Client: The target is a spondin-like TSP1 domain-containing protein from Neoptera.

Target sequence: MVGYRDCRLGVWSEWSACSVSCGIGEMQRRREVIKHPRGAGRQCPPLLQTKWCGSAKDCPPETHFEWITCLV

Starting nanobody: QVQLVESGGGLVQAGGSLRLSCAVSGRTFSIYAMGWFRQAPGKEREFVAGIRWSDDDTYVADSAKGRFTISRDNAKNSVYLQMDSLKPEDTALYYCAALVNPSRKPKNSDKSYDYWGQGTQVTVSS

The predicted pose of the binder on its target:
Amino acid sequence: MVGYRDCRLGVWSEWSACSVSCGIGEMQRRREVIKHPRGAGRQCPPLLQTKWCGSAKDCPPETHFEWITCLV
Amino acid sequence: QVQLVESGGGLVQAGGSLRLSCAVSGRTFSIYAMGWFRQAPGKEREFVAGIRWSDDDTYVADSAKGRFTISRDNAKNSVYLQMDSLKPEDTALYYCAALVNPSRKPKNSDKSYDYWGQGTQVTVSS
């Protein structure tokens, strides 16, 4: 007979690359469910995390930057 | 559809503090992120800080890192910029801006933002 069981998660994956090659974008990481919750056990926390990344310091002027981004 | 009104600007001595507010109204459920920008005389408008609406994750530009903090009050649909250790080079017109469409464009680009306030002046005297 399966009683209550809290959600148990694996470790976070590595962070993805930043969504932009220059400037400020977003990166993501994921984790998997190792043991699913049962009964009134605690539900799983988020499996996906998003975070800001990058820097504005190395970016060319806005028009030039956009043009370069489209070419890559 | 989204209206933004900044307040809290003024004259302050170097080393002082100010808290800017951005009142957000209209279709606030559509907002992905909010940003603060500033424009000093003779300079281009620059990104200062951003906050993601869903989880309050924040980013502060290097020029303001350690001195400025962005936050929001979900109940009041307001975004704040706490500015500490102010310097004369922080003198600028400060804008809040709303990003509705989460494009792949850089979040520090003013072209990524769909709605803008009229700005609030911050003047830091030496």
């Amino acid at each position: 007979m399966v009683g209550y069981r809290d959600c148990r998660l694996g470790v976070w994956s590595e962070w993805s690359a930043c969504s932009v090659s220059c400037g400020i974008g977003e990166m993501q990481r994921r984790r998997e469910v190792i043991k699913h919750p049962r009964g009134a056990g605690r539900q799983c926390p988020p499996l996906l995390q998003t975070k800001w990344c990058g820097s504005a310091k190395d970016c060319p002027p806005e028009t030039h930057f956009e043009w370069i981004t489209c070419l890559v | 559809q989204v209206q933004l009104v900044e307040s809290g600007g003024g004259l302050v001595q170097a080393g002082g503090s100010l808290r800017l507010s951005c009142a957000v109204s209209g279709r606030t459920f559509s907002i992905y992120a909010m940003g603060w920008f500033r424009q000093a005389p003779g300079k281009e408008r620059e990104f200062v800080a951003g906050i993601r609406w869903s989880d309050d994750d924040t980013y502060v530009a290097d020029s303001a890192k350690g001195r400025f903090t962005i936050s929001r009050d979900n109940a009041k649909n307001s975004v704040y910029l706490q500015m500490d250790s102010l310097k004369p080079e922080d003198t600028a017109l400060y804008y809040c801006a709303a990003l509705v469409n989460p494009s792949r464009k850089p979040k520090n680009s003013d072209k990524s933002y769909d709605y803008w306030g009229q700005g609030t002046q911050v003047t830091v005297s030496s």

Consultant: Every structure and binding effect discussed here is a computational prediction, not a measurement.

Client: The binder's framework Tyr59 rests against target Ile24 and Trp52 and hydrogen-bonds to the Gly54 backbone. What does p.Tyr59Leu do to binding?

Consultant: It greatly weakens predicted binding, so the starting design remains the baseline. No reliable docking arrangement emerges. Leucine probably cannot replace the ring's broad, flat surface.

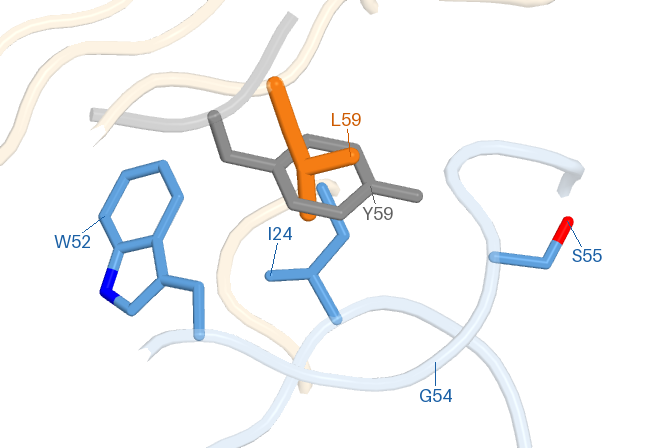
The p.Tyr59Leu mutation, with the old side chain gray, the new one orange, and target Ile24, Trp52 and Gly54 blue. Here and below, any dashes link polar atoms that lie close in one sampled model; the description keeps to bonds found in a majority of the models.

Client: How would binding shift with p.Tyr59Asp, which replaces the same ring beside target Ile24 and Trp52?

Consultant: It would likely weaken sharply, again leaving the binder's placement uncertain. Burying a charge against those hydrophobic residues is probably costly.

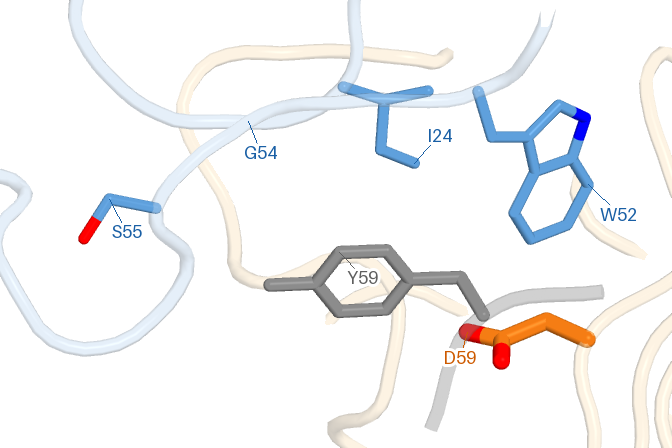
The p.Tyr59Asp mutation beside target Ile24, Trp52 and Gly54.

Client: In the binder's CDR3 loop, Arg104 only grazes target Ser19 and Val20. Does p.Arg104Asn tighten or loosen the modelled complex?

Consultant: Neither, so the baseline stands. Asparagine makes the same glancing contacts, suggesting a peripheral position.

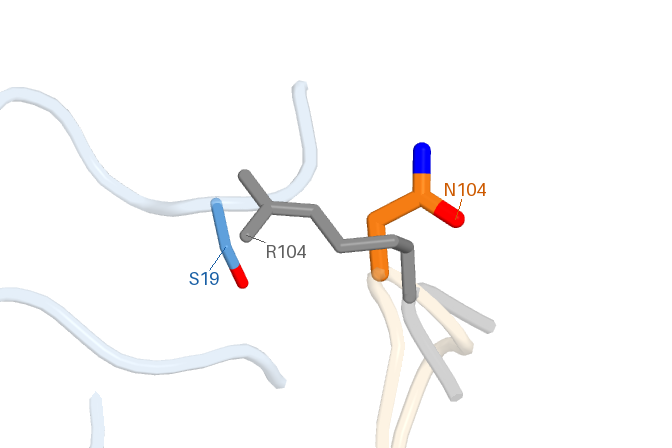
The p.Arg104Asn mutation near target Ser19.

Client: CDR3 Pro106 skims target Val20, Cys22, Gly23 and Ile24. What does p.Pro106Tyr do?

Consultant: It strengthens predicted binding and becomes the baseline. Tyrosine settles against target Val20, Cys22 and Cys59. Binder Lys105 also reaches that valine, while binder Asp62 loses its salt bridge to target Lys57. Better coverage of a nonpolar patch probably explains the gain.

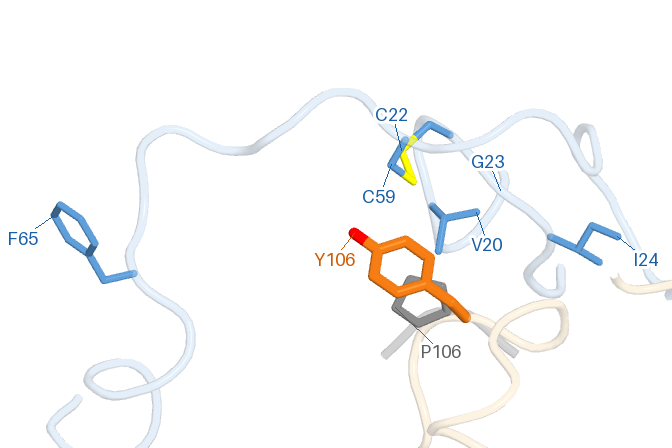
The p.Pro106Tyr mutation with target Val20, Cys22 and Cys59.

Client: CDR3 Lys107 shares a backbone hydrogen bond with target Ile24 and lies against Ile24, Glu26 and Trp52. How would binding shift with p.Lys107Tyr?

Consultant: It would likely weaken, so lysine stays. Tyrosine keeps those contacts, touches target Gly25 and hydrogen-bonds to Glu26, but the backbone of binder Asp57 loses a hydrogen bond to target Trp52. That loss, or removing a positive charge near the glutamate, may outweigh the additions.

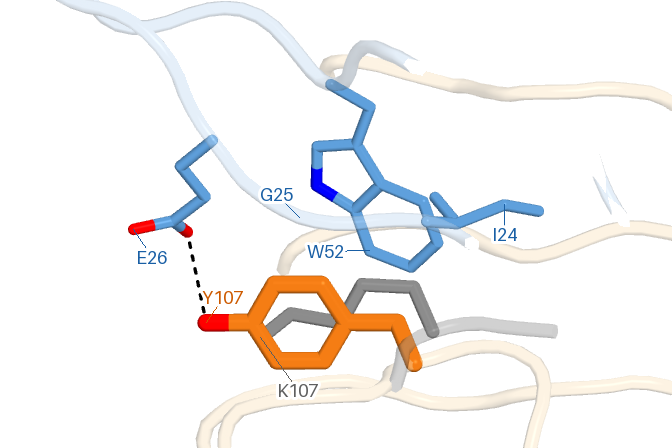
The p.Lys107Tyr mutation with target Ile24, Gly25, Glu26 and Trp52.

Client: Binder Tyr106 covers target Val20, Cys22 and Cys59. Does p.Tyr106Leu tighten or loosen the complex?

Consultant: Neither; modelled binding is about the same, and tyrosine is kept. Leucine holds only target Val20, which binder Lys105 no longer rests against. A hydrophobic side chain reaching that valine may be enough, without the cysteine contacts.

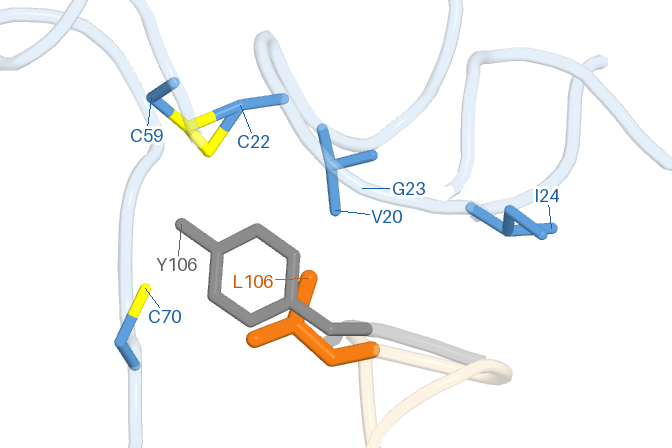
The p.Tyr106Leu mutation with target Val20, Cys22 and Cys59.

Client: In the binder's CDR2, Ile51 hardly reaches target Trp52. What does p.Ile51Val do?

Consultant: Nothing notable; predicted binding holds steady, as does the baseline. Valine is similarly marginal, so the missing carbon probably contributes little.

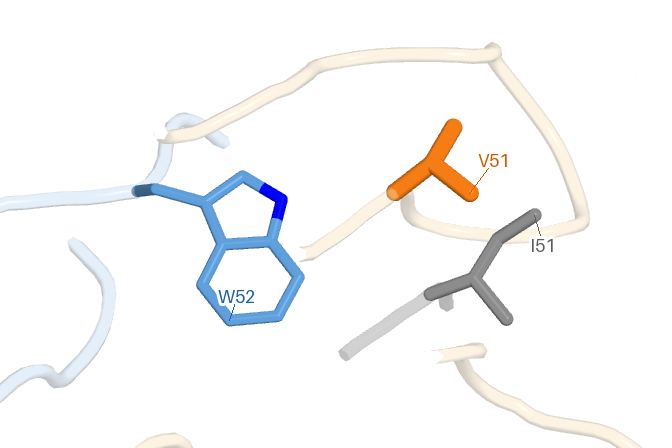
The p.Ile51Val mutation near target Trp52.

Client: CDR2 Arg52 forms a salt bridge with target Glu26, hydrogen-bonds to the Thr50 backbone and leans on Thr50 and Trp52. How would binding shift with p.Arg52Tyr?

Consultant: It would probably not shift, so arginine stays. Tyrosine hydrogen-bonds to target Glu26 and lies across Glu26, Thr50, Lys51 and Trp52. This broader packing may offset losing the salt bridge and backbone bond.

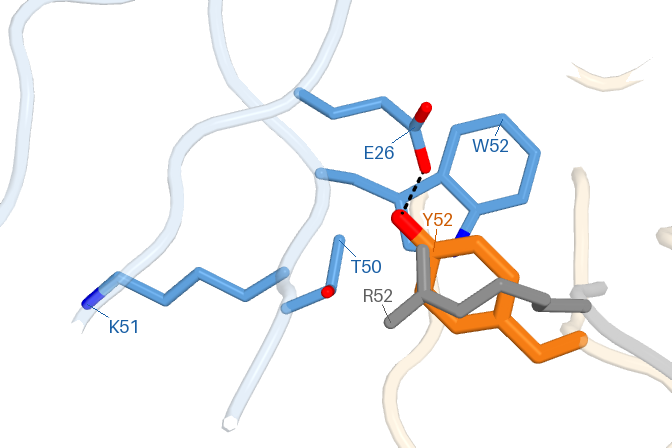
The p.Arg52Tyr mutation with target Glu26, Thr50, Lys51 and Trp52.

Client: CDR3 Tyr113 just brushes target Trp52. In the model, does p.Tyr113Leu tighten or loosen the complex?

Consultant: It loosens it severely, gives no dependable binding position, and is dropped. So faint a contact does not explain this. The tyrosine might support the shape of CDR3.

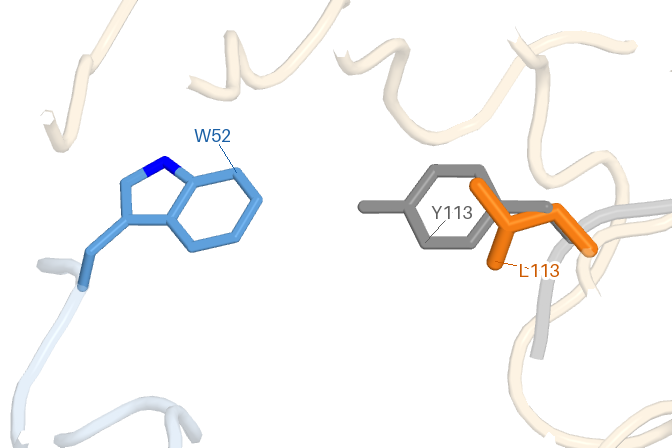
The p.Tyr113Leu variant overlaid on the baseline's pose, near target Trp52.

Client: In the binder's CDR1, Tyr32 sits against target Glu26 and hydrogen-bonds to it. What does p.Tyr32Leu do?

Consultant: It greatly weakens predicted binding and is discarded. Leucine makes no lasting target contact. Binder Asp57 gains a salt bridge to target Lys51 but loses packing and a hydrogen bond with target Trp52. Tyrosine's reach and hydroxyl probably help seat the binder.

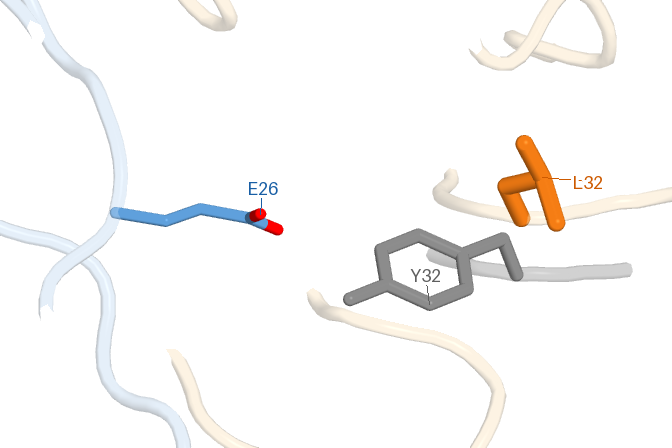
The p.Tyr32Leu mutation near target Glu26.

Client: Returning to binder Arg52, which contacts target Glu26, Thr50 and Trp52, how would binding shift with p.Arg52Trp?

Consultant: It would probably strengthen, and this variant becomes the baseline. The new tryptophan spreads over target Glu26, Thr50, Lys51 and Trp52 while keeping the hydrogen bond to the Thr50 backbone. Tyrosine offers similar packing without that bond, so having both may be the advantage.

Elsewhere, binder Tyr32 and Asp55 gain hydrogen bonds to target Gln28 and the Thr50 backbone, respectively. Binder Phe47 trades target Ile24 for Trp52, and binder Tyr59 lets go of target Gly54.

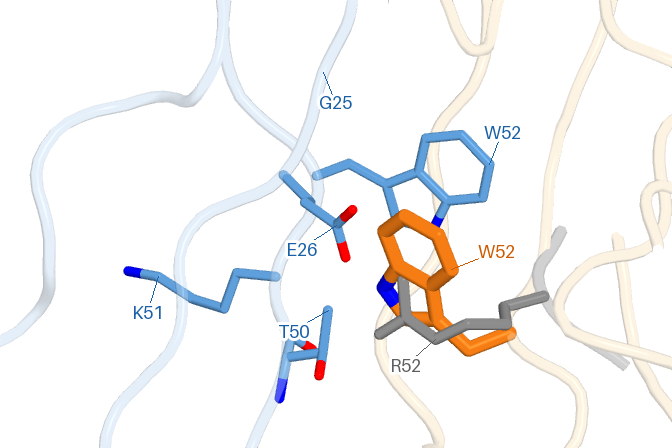
The p.Arg52Trp mutation with target Glu26, Thr50, Lys51 and Trp52.

Client: Binder Lys107 now forms a salt bridge with target Glu26, touches Gly25 and Trp52, and keeps its backbone bond with Ile24. Does p.Lys107Arg tighten or loosen the complex?

Consultant: Neither; the modelled complex is about as tight, and lysine stays. Arginine preserves these interactions and adds packing against target Ile24. Either positive side chain seems to suit the neighbouring glutamate.

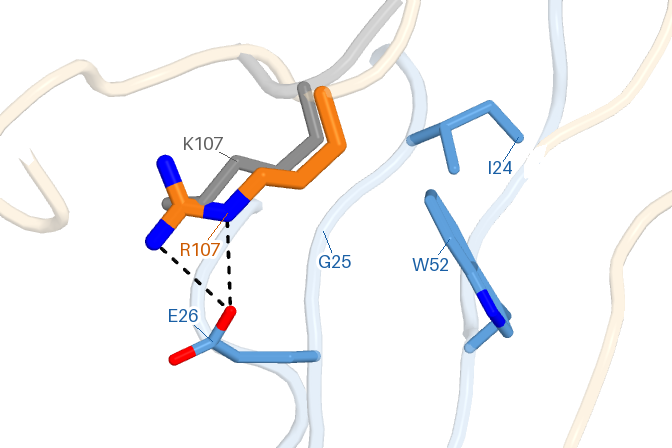
The p.Lys107Arg mutation with target Ile24, Gly25, Glu26 and Trp52.

Client: CDR3 Lys105 rests on target Val20. What does p.Lys105Gly do?

Consultant: It weakens predicted binding and is not kept. Glycine only grazes target Val20 and Ile24. Lost packing may contribute, but that contact also disappears with p.Tyr106Leu at no clear cost, so a more flexible loop could matter too.

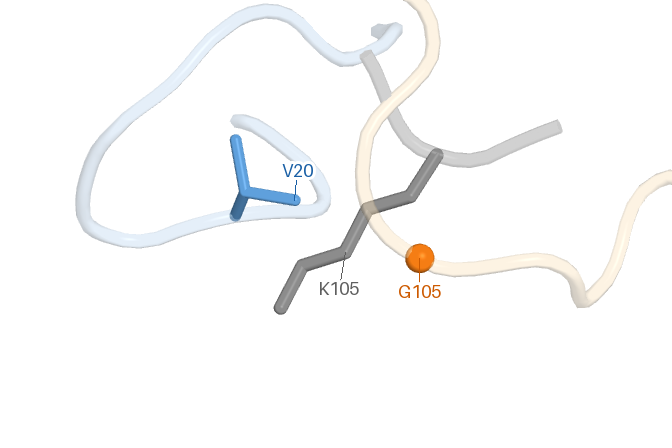
The p.Lys105Gly mutation near target Val20.

Client: Binder Tyr59 still lies against target Ile24 and Trp52. How would binding shift with p.Tyr59Trp?

Consultant: It would likely weaken drastically, so the baseline stands. The binder has no trustworthy placement. Being aromatic is apparently insufficient, and the larger ring may not fit.

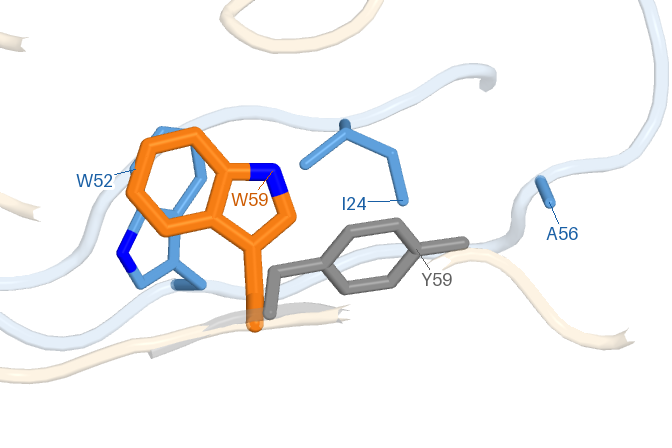
The p.Tyr59Trp variant overlaid on the baseline's pose, with target Ile24, Trp52 and Ala56.

Client: Binder Tyr32 leans on target Glu26 and hydrogen-bonds to both Glu26 and Gln28. Does p.Tyr32Lys tighten or loosen the modelled complex?

Consultant: It loosens it greatly, with no convincing docked arrangement, so tyrosine stays. A flexible positive side chain probably cannot replace a rigid ring and its positioned hydroxyl, even beside an acid.

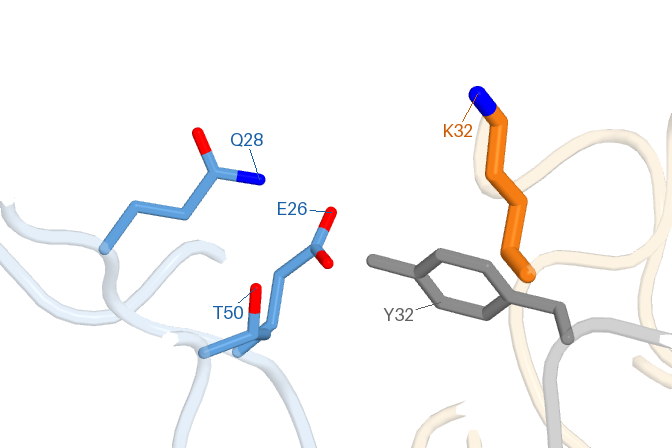
The p.Tyr32Lys mutation with target Glu26, Gln28 and Thr50.

Client: What does p.Tyr59His do, where the binder's tyrosine meets target Ile24 and Trp52?

Consultant: It sharply weakens predicted binding and is set aside. Histidine touches both residues, but the binder shifts and its Phe47 loses contact with target Trp52. The smaller, more polar ring may seat the framework less well.

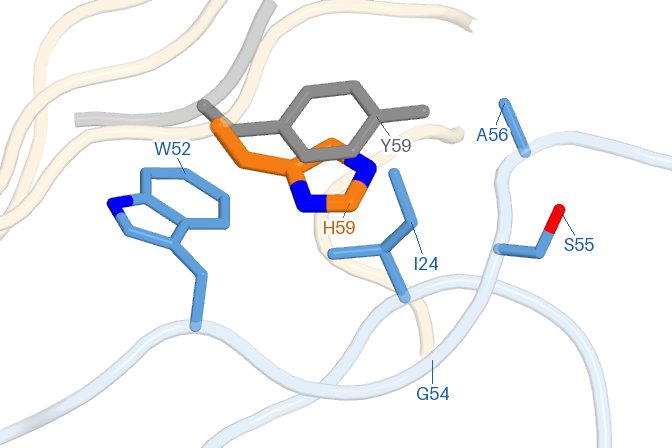
The p.Tyr59His mutation with target Ile24, Trp52 and Gly54.

Client: How would binding shift with p.Tyr32Arg, replacing the binder's hydrogen-bond partner for target Glu26 and Gln28?

Consultant: It would likely weaken a great deal, so the baseline stands. Arginine forms a salt bridge with target Glu26, but the ring packing and Gln28 bond disappear, and binder Trp52 loses its bond to the target's Thr50 backbone. Geometry seems to matter more here than opposite charge.

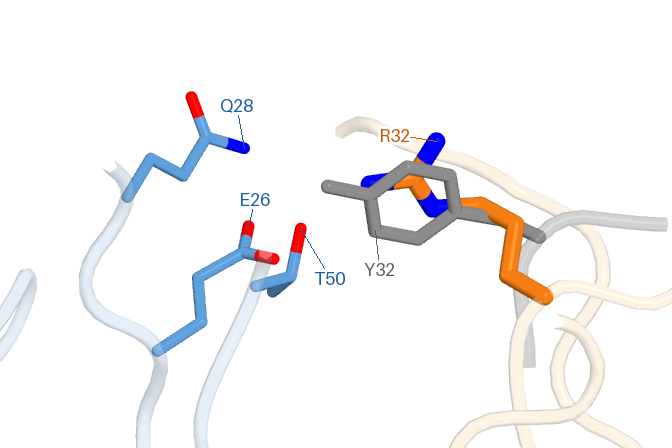
The p.Tyr32Arg mutation with target Glu26, Gln28 and Thr50.

Client: Which design comes out best overall?

Consultant: The one carrying p.Arg52Trp + p.Pro106Tyr. Its predicted binding is far better than the starting design's, with moderate confidence in the modelled interface.

Final sequence: QVQLVESGGGLVQAGGSLRLSCAVSGRTFSIYAMGWFRQAPGKEREFVAGIWWSDDDTYVADSAKGRFTISRDNAKNSVYLQMDSLKPEDTALYYCAALVNPSRKYKNSDKSYDYWGQGTQVTVSS

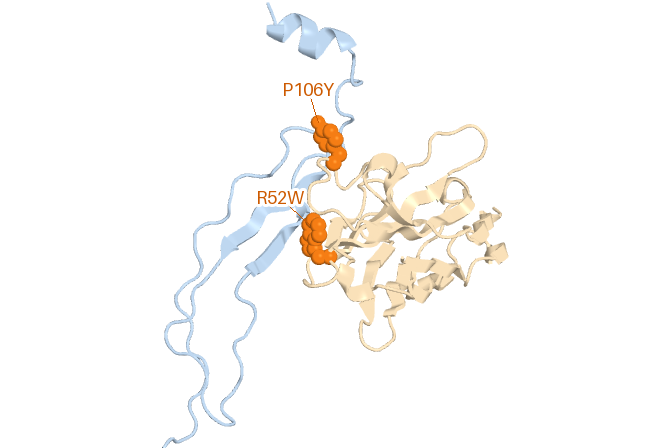
The whole complex, with the target pale blue, the binder pale orange and the p.Arg52Trp + p.Pro106Tyr side chains as orange spheres.

Client: What does this target want from a binder?

Consultant: The predictions favor covering the target's Ile24 and Trp52. Binder Tyr59 touches both, while binder Ala33, Phe47, Trp52, Asp57 and Lys107 gather around the target tryptophan. Binder Trp52, Asp55, Asp57, Lys107 and Asn108 also hydrogen-bond to the backbone of the target's strands.

On the binder, they favor tyrosine at 59, and at 32, where it meets target Glu26 and Gln28. Position 52 does best with tryptophan, which combines a broad ring with a hydrogen-bond donor. Position 106 suits tyrosine or leucine against target Val20, and 107 suits lysine or arginine beside target Glu26. Positions 51 and 104 tolerate the mutations tried without benefiting.

They argue against replacing binder Tyr32 or Tyr59, and against glycine at 105, tyrosine at 107 or leucine at 113. A new salt bridge need not improve predicted binding, and a residue with little target contact is not necessarily safe to change.